Student: The target is the transcription elongation factor SPT4 homolog from rosids, with this sequence: MASAPAQIPTSFGHELRACLRCRLVKTYDQFRESGCENCPFFKMDEDHERVVECTTPNFNGIISVMDPARSWAARWLRIGRFVPGCYTLAVSEALPEDLQNLCEEERVQYAPPKRV

The starting minibinder has this sequence: DNYKGYVLVDIPIIFDPKTGRWYVFNVLQRKGTDEYKVRYIGSFTAKGLLKYIDDNDLRNDPAAAPSLFYELILIKQALKEEQ

Predicted structure:
């Protein structure tokens, strides 16, 4: 698991997407260049279809966390073990089922968005 | 008075791209317990948040340290785009 911080979005409101598994927020281009730093098994880098499948523009709120392990907000949001970066509070969509199966195969945690 | 027995443990700063504003909170923990209070401080533009950070010396506040560095970068980017 990489310990380096994730890229930070290069602009506000321009082509921002959130990873459907870890909720990391970067621009489309950043996901296209380097994928998700928490989810290398998605293999998003250089793969347009994977970026679109694994990320969403439909998210609410952005918090930036430099030290997730020490952040109360990060623990509350269940991102305390992820790399430093910008994260959304919530995504509106679940990871597609075949990618949920991939998470299970890779033995990584995935929790779908909470429904009430 | 409503802080008696509580310690400030986090200052979450949440950006909403739909409004273009930052929302600042305080998280307080009752000493020796798992009881927390979340207090809404206010919403800010990029300039307003920078002033709030400076006025309250948040760059030196341990409760703000987990998130503040990245927020300063994002504020700078937002101010550049407002030019």
């Amino acid at each position: 698991m990489a310990s380096a911080p994730a890229q930070i979005p290069t602009s506000f409101g321009h082509e921002l997407r959130a990873c459907l598994r870890c909720r990391l927020v970067k621009t489309y281009d950043q996901f296209r260049e380097s994928g998700c730093e928490n989810c290398p098994f998605f293999k998003m880098d250089e793969d347009h279809e994977r970026v679109v499948e694994c990320t969403t523009p439909n998210f609410n709120g952005i918090i930036s966390v430099m030290d997730p392990a020490r952040s109360w907000a990060a623990r509350w949001l269940r991102i305390g073990r992820f790399v430093p970066g910008c994260y959304t509070l919530a995504v509106s969509e679940a990871l597609p089922e075949d990618l949920q199966n991939l998470c299970e195969e890779e033995r990584v945690q995935y929790a779908p968005p909470k429904r009430v | 008075d409503n802080y008696k027995g509580y310690v400030l443990v986090d200052i979450p700063i949440i950006f909403d791209p739909k409004t273009g504003r930052w929302y600042v909170f305080n998280v307080l923990q009752r000493k020796g317990t798992d009881e927390y209070k979340v207090r809404y401080i206010g919403s800010f533009t990029a300039k307003g948040l920078l002033k709030y950070i400076d006025d309250n010396d948040l760059r030196n506040d341990p409760a703000a340290a987990p998130s503040l560095f990245y927020e300063l970068i994002l504020i700078k980017q937002a101010l550049k785009e407002e030019q």

Tutor: All the structures and effects on binding here are a model's predictions, plausible perhaps, but not measured.

Student: The first step is F15->P, in the binder's second strand. What does that do?

Tutor: F15 rests against the target's F12 and I62, and its backbone hydrogen-bonds to the backbone of I62. With proline, predicted binding is greatly reduced, and the model cannot place the binder reliably. Proline lacks an amide hydrogen and fits strands poorly, so it probably disrupts that backbone pairing. The starting design remains the parent sequence, on which the next mutation is made.

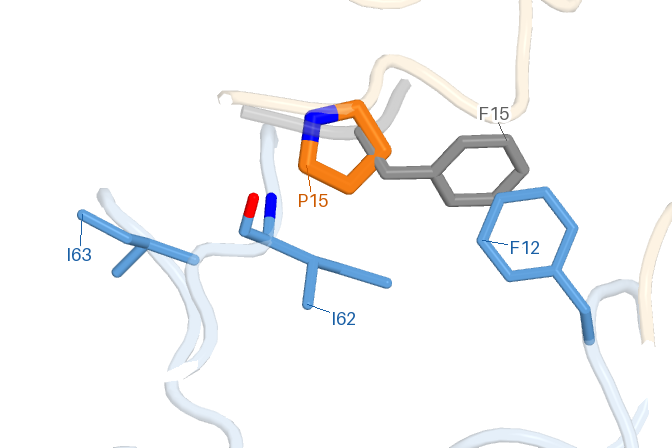
F15->P near the target's F12, I62 and I63, with the old side chain in gray, the new one in orange and target residues in blue. In every panel, a dashed line is a polar contact in that particular model; the description keeps to bonds found in a majority of the models.

Student: What about D10->Y, in the first strand?

Tutor: D10 hydrogen-bonds to the backbone of the target's W72 and A73 and lies against W72. The mutation is predicted to be very damaging and is dropped. No dependable bound structure emerges. Likely a bulky ring cannot reproduce the short carboxylate's bonds to the backbone.

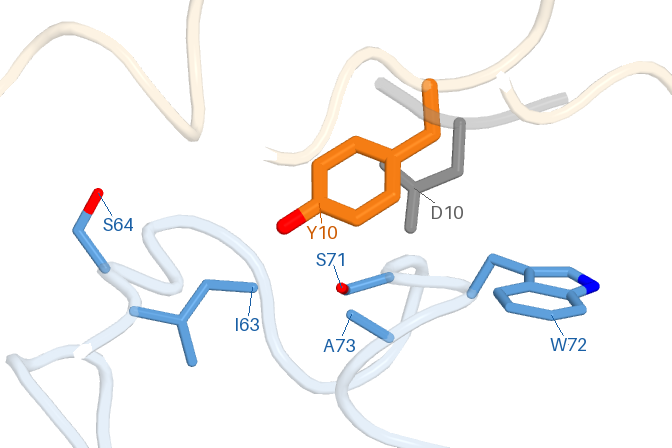
D10->Y, with the target's I63, S64, S71, W72 and A73.

Student: And I73->F, in the second helix?

Tutor: I73 only grazes the target's I8. Predicted binding is essentially unchanged, so the parent sequence stays. Phenylalanine sits more fully against I8, but the binder's W22 loses touch with the target's F12, and its E81 with the target's S11 and F12. The gain and losses may cancel.

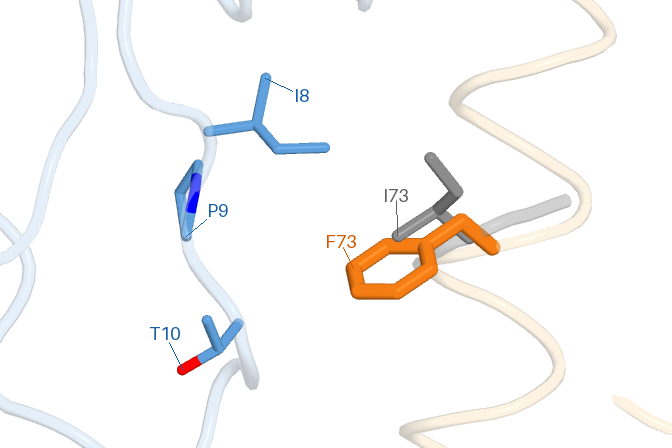
I73->F beside the target's I8, P9 and T10.

Student: In the same helix, how does Y70->R fare?

Tutor: Y70 nestles among the target's I8, S64, V65, M66, P84 and G85. Arginine comes out behind in the prediction and is not kept. The binder's placement becomes uncertain, but I would infer that this largely nonpolar patch suits an aromatic ring better than a flexible, charged chain.

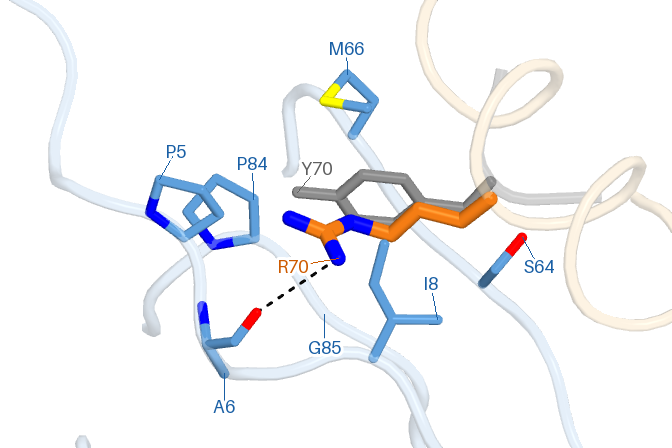
Y70->R amid target residues including I8, S64, M66, P84 and G85.

Student: What happens with I14->W, in the second strand?

Tutor: I14 contacts the target's G61 and L89. The variant is inferior by the score, so isoleucine stays. There is no trustworthy arrangement from which to read new contacts, though tryptophan may simply be too large to sit where the two backbones pair.

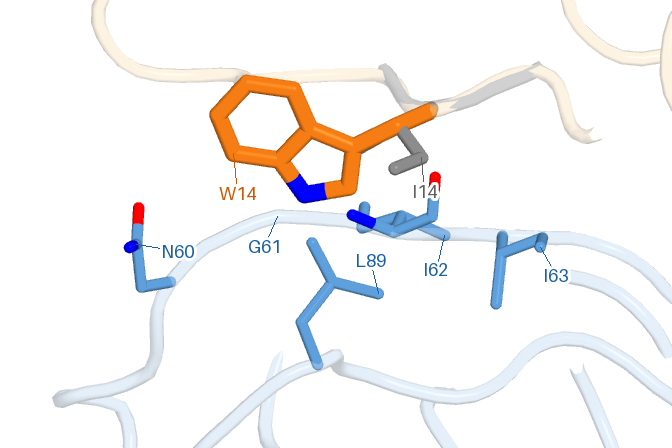
I14->W, with the target's N60 through I63 and L89.

Student: What does G20->R do in the third strand?

Tutor: G20 has no consistent contact with the target. Arginine comes out far ahead in the prediction, and this variant becomes the parent sequence. R20 leans on the target's F12, while the binder's W22 leaves it. The binder's P17, E71 and L74 also gain contacts with the target's L16, S64 and C86, respectively. The benefit may reflect a resettling of the interface more than arginine's own contact.

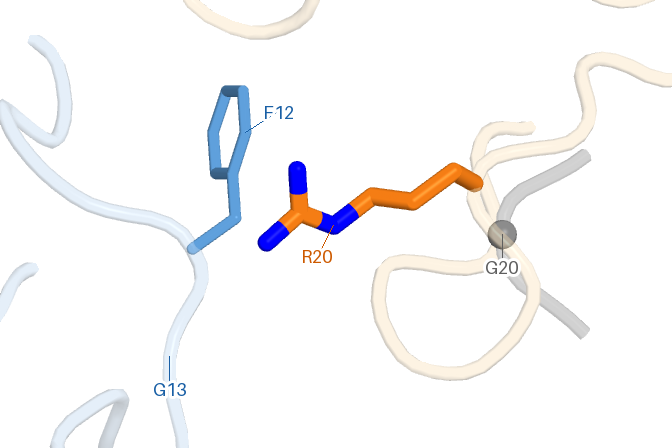
G20->R near the target's F12 and G13.

Student: On that background, what about F69->P, in the second helix?

Tutor: F69 touches the target's M66. The mutation is predicted to be advantageous and is carried forward. Proline still touches M66, the binder's P66 now lies against the target's D67, and its E71 gives up a hydrogen bond to the side chain of the target's S64. Proline often fits near the start of a helix, where its missing amide hydrogen matters little, and here it may steady the preceding loop.

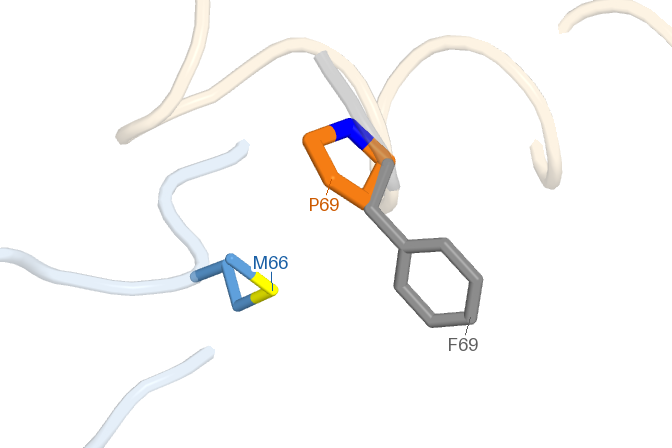
F69->P beside the target's M66.

Student: The next step is P66->V, in that loop.

Tutor: P66 makes backbone hydrogen bonds with the target's M66 and D67, and rests against D67, R70 and S71. Predicted binding is reduced, so the parent sequence stands. Valine keeps those contacts. Elsewhere, the binder's E71 regains its bond to the target's S64, and its I14 parts from the target's I63. Proline's rigidity may help hold the loop in shape.

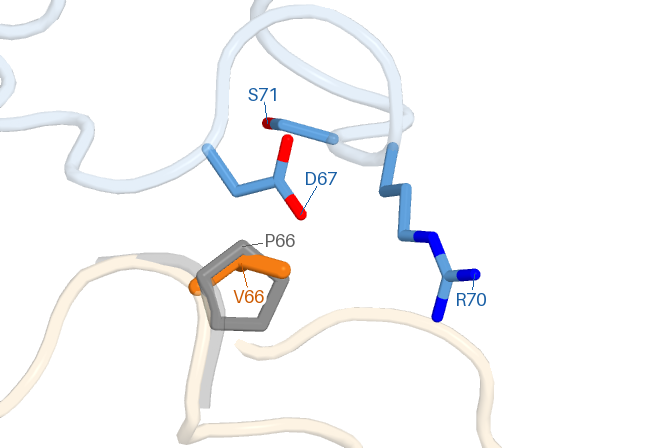
P66->V, with the target's D67, R70 and S71.

Student: How about I13->H, in the second strand?

Tutor: I13 makes only glancing contact with the target's I62 and I63. Histidine is predicted to be damaging and is discarded. It is just as peripheral, and the binder's E71 again recovers its bond to the target's S64, so the contacts don't explain the result. Perhaps isoleucine, which favors strands, better supports the binder's own fold.

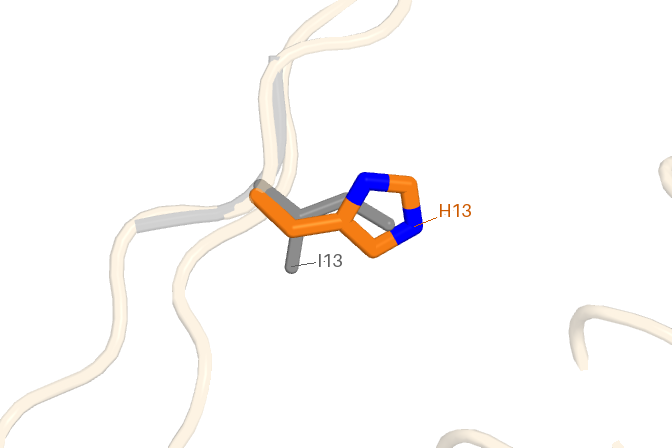
I13->H, with no target residue close enough to be drawn.

Student: Back in the loop, what does P66->Y give?

Tutor: As before, proline bonds to the backbone of the target's M66 and D67 and touches D67, R70 and S71. Tyrosine is inferior by the score, and proline stays. The ring meets the same neighbors, but the backbone bond to D67 is gone. The binder's D10 and E71 gain hydrogen bonds to the target's S71 and S64, while its I14 loses the target's I63. Together with valine, this suggests that the loop benefits from proline's constrained backbone.

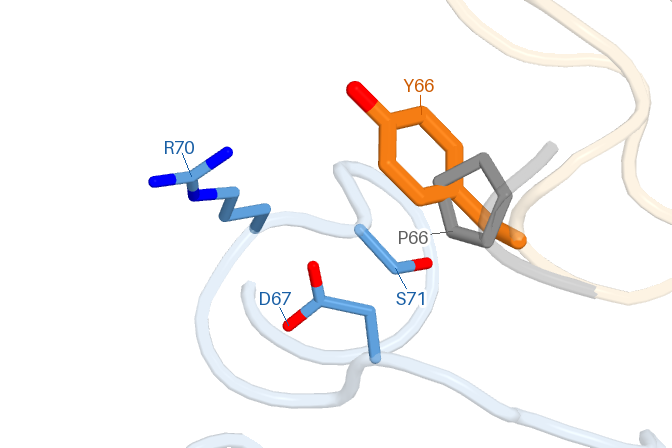
P66->Y near the target's D67, R70 and S71.

Student: And Q77->I, farther along the second helix?

Tutor: In the parent sequence, Q77 contacts the target's T10 and F12 and hydrogen-bonds to the backbone of T10. Predicted binding is improved, so isoleucine joins the parent sequence. It keeps both neighbors without the hydrogen bond. A compact nonpolar side chain probably suits the ring of F12, and a hydrogen bond competing with water may have been worth little.

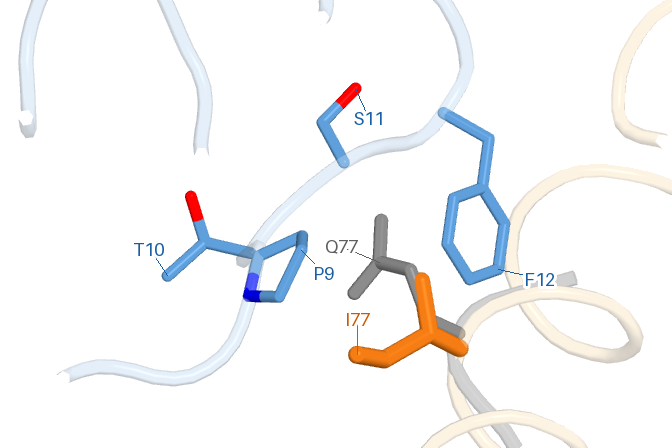
Q77->I, with the target's P9, T10, S11 and F12.

Student: What comes of S67->N, in the loop before that helix?

Tutor: S67 hydrogen-bonds to the backbone of the target's S64 and touches V65. The two designs come out about level, and serine is retained. Asparagine contacts the target's S64 and V65 and bonds to S71 and the backbone of M66. However, the binder's E71 loses its hold on S64, and its P66 no longer rests against the target's D67. The new interactions seem only to replace the old.

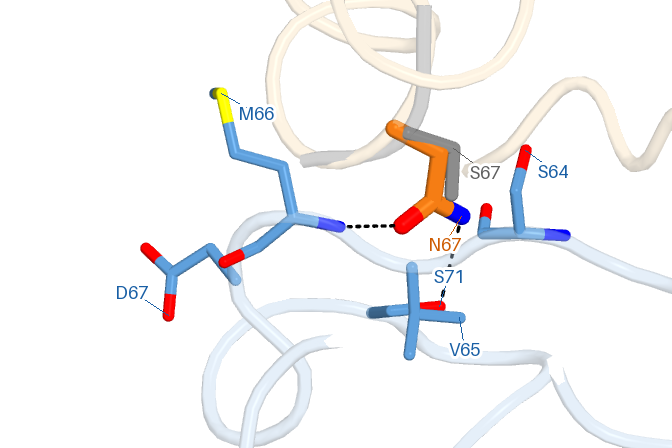
S67->N beside the target's S64 through D67 and S71.

Student: What if position 77 changes again, with I77->M?

Tutor: I77 sits against the target's T10 and F12. Methionine comes out behind in the prediction and is not adopted. It keeps those neighbors and also reaches the target's P9 and S11, so wider contact alone is no guide. Its flexible chain may cost more to fix in place than branched isoleucine does.

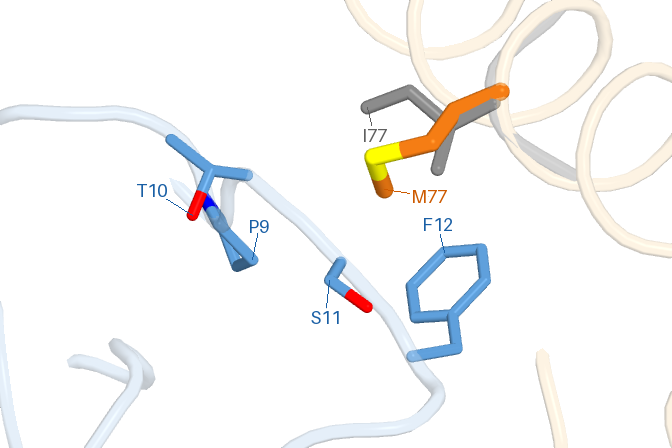
I77->M, with the target's P9 through F12.

Student: How does Y36->F do, in the fourth strand?

Tutor: Y36 lies against the target's W72. The mutation is predicted to be tolerated, with no clear gain, so tyrosine stays. Phenylalanine makes the same contact, which suggests that the hydroxyl contributes little.

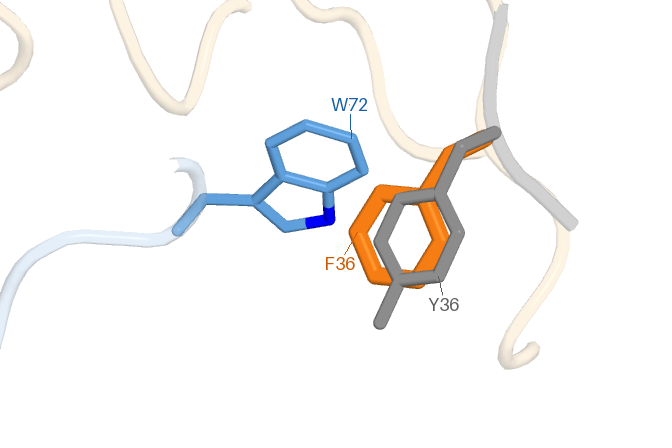
Y36->F beside the target's W72.

Student: And F15->I, in the second strand?

Tutor: F15 still touches the target's F12 and I62 and pairs with the backbone of I62. Predicted binding is about the same, and the parent sequence keeps phenylalanine. Isoleucine preserves all of this, although the binder's I14, P66 and E71 lose interactions with the target's I63, D67 and S64, respectively. Set beside proline, it implies that the position needs a nonpolar residue whose backbone can pair, and that a ring is optional.

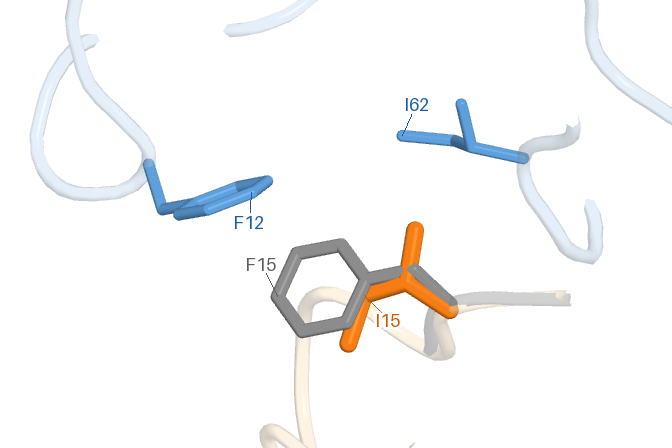
F15->I near the target's F12 and I62.

Student: What about L74->F, in the second helix?

Tutor: L74 contacts the target's F12 and C86. Phenylalanine is far inferior by the score and is rejected. It keeps both and adds the target's I8, P9 and S64. Meanwhile, the binder's P66 stops resting on the target's D67 and R70, and its S67 loses the bond to the backbone of the target's S64. The rigid ring may act as a wedge that shifts the loop.

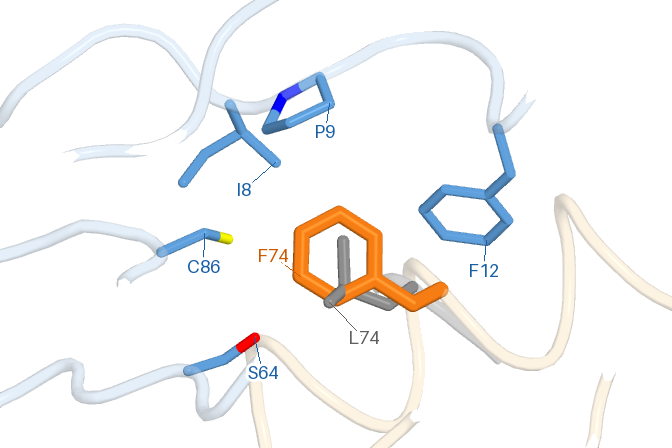
L74->F among the target's I8, P9, F12, S64 and C86.

Student: What does the reversal R20->G do in the third strand?

Tutor: In the current parent sequence, R20 only brushes the target's F12 and G13. Predicted binding is roughly unchanged, so arginine remains. Glycine again makes no lasting contact. The contacts don't fully explain why a mutation with such a large earlier gain can be undone so cheaply. Possibly the binder's P69 and I77 now hold the arrangement without it, so its value would depend on the background.

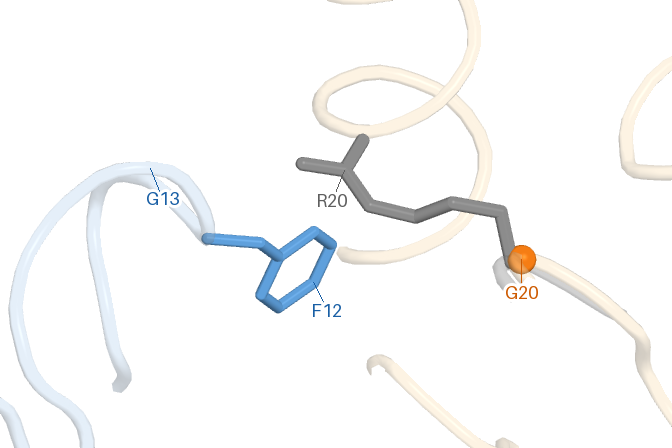
R20->G, with the target's F12 and G13.

Student: And L74->M, back in the second helix?

Tutor: Leucine, again, meets the target's F12 and C86. Methionine is predicted to be tolerated without an advantage, so leucine is kept. It retains both contacts and adds the target's P9. Unlike phenylalanine, it can probably bend to fit the available space.

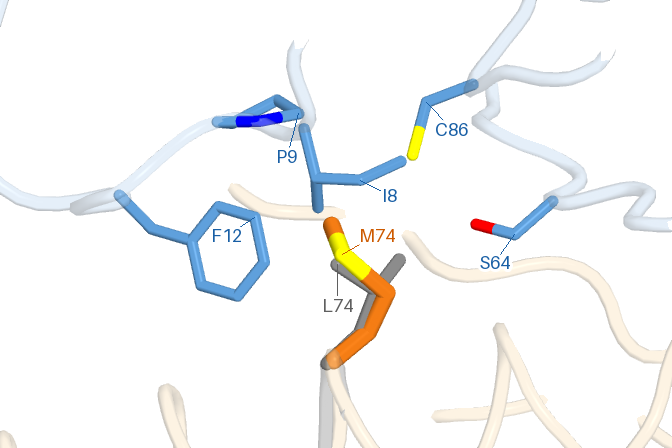
L74->M near the target's I8, P9, F12, S64 and C86.

Student: Which variant ranks best overall?

Tutor: The one carrying G20->R/F69->P/Q77->I. It comes out far ahead of the start, and its interface is predicted with confidence. Its sequence is: DNYKGYVLVDIPIIFDPKTRRWYVFNVLQRKGTDEYKVRYIGSFTAKGLLKYIDDNDLRNDPAAAPSLPYELILIKIALKEEQ

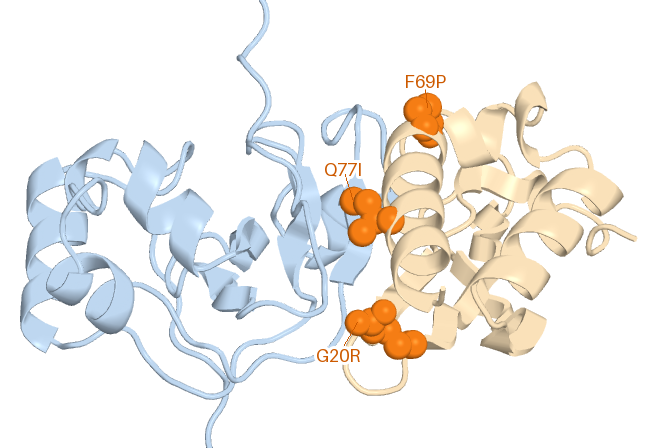
The whole final complex, with the target in pale blue, the binder in pale orange and the side chains that differ from the start as orange spheres.

Student: So what does this target want from a binder?

Tutor: The predictions favor a strand that pairs with the backbone of the target's I62. On the binder, that means phenylalanine or isoleucine at 15 and not proline, with isoleucine preferred over histidine at 13 and over tryptophan at 14. By the target's W72 and A73, they favor aspartate over tyrosine at binder position 10, and accept either tyrosine or phenylalanine at 36.

They also favor a largely nonpolar helix face. The binder's Y70 covers the target's patch around I8, M66 and P84, where arginine is disfavored. Facing the target's F12, binder position 74 takes leucine or methionine but not phenylalanine, and 77 does better with isoleucine than with glutamine or methionine.

Near the target's M66 and D67, prolines at binder positions 66 and 69 are favored, probably for shaping the loop and helix start. Arginine at 20 helps the starting design but appears dispensable in the final one. Above all, the predictions argue against breaking the backbone pairing or adding bulk merely to touch more of the target.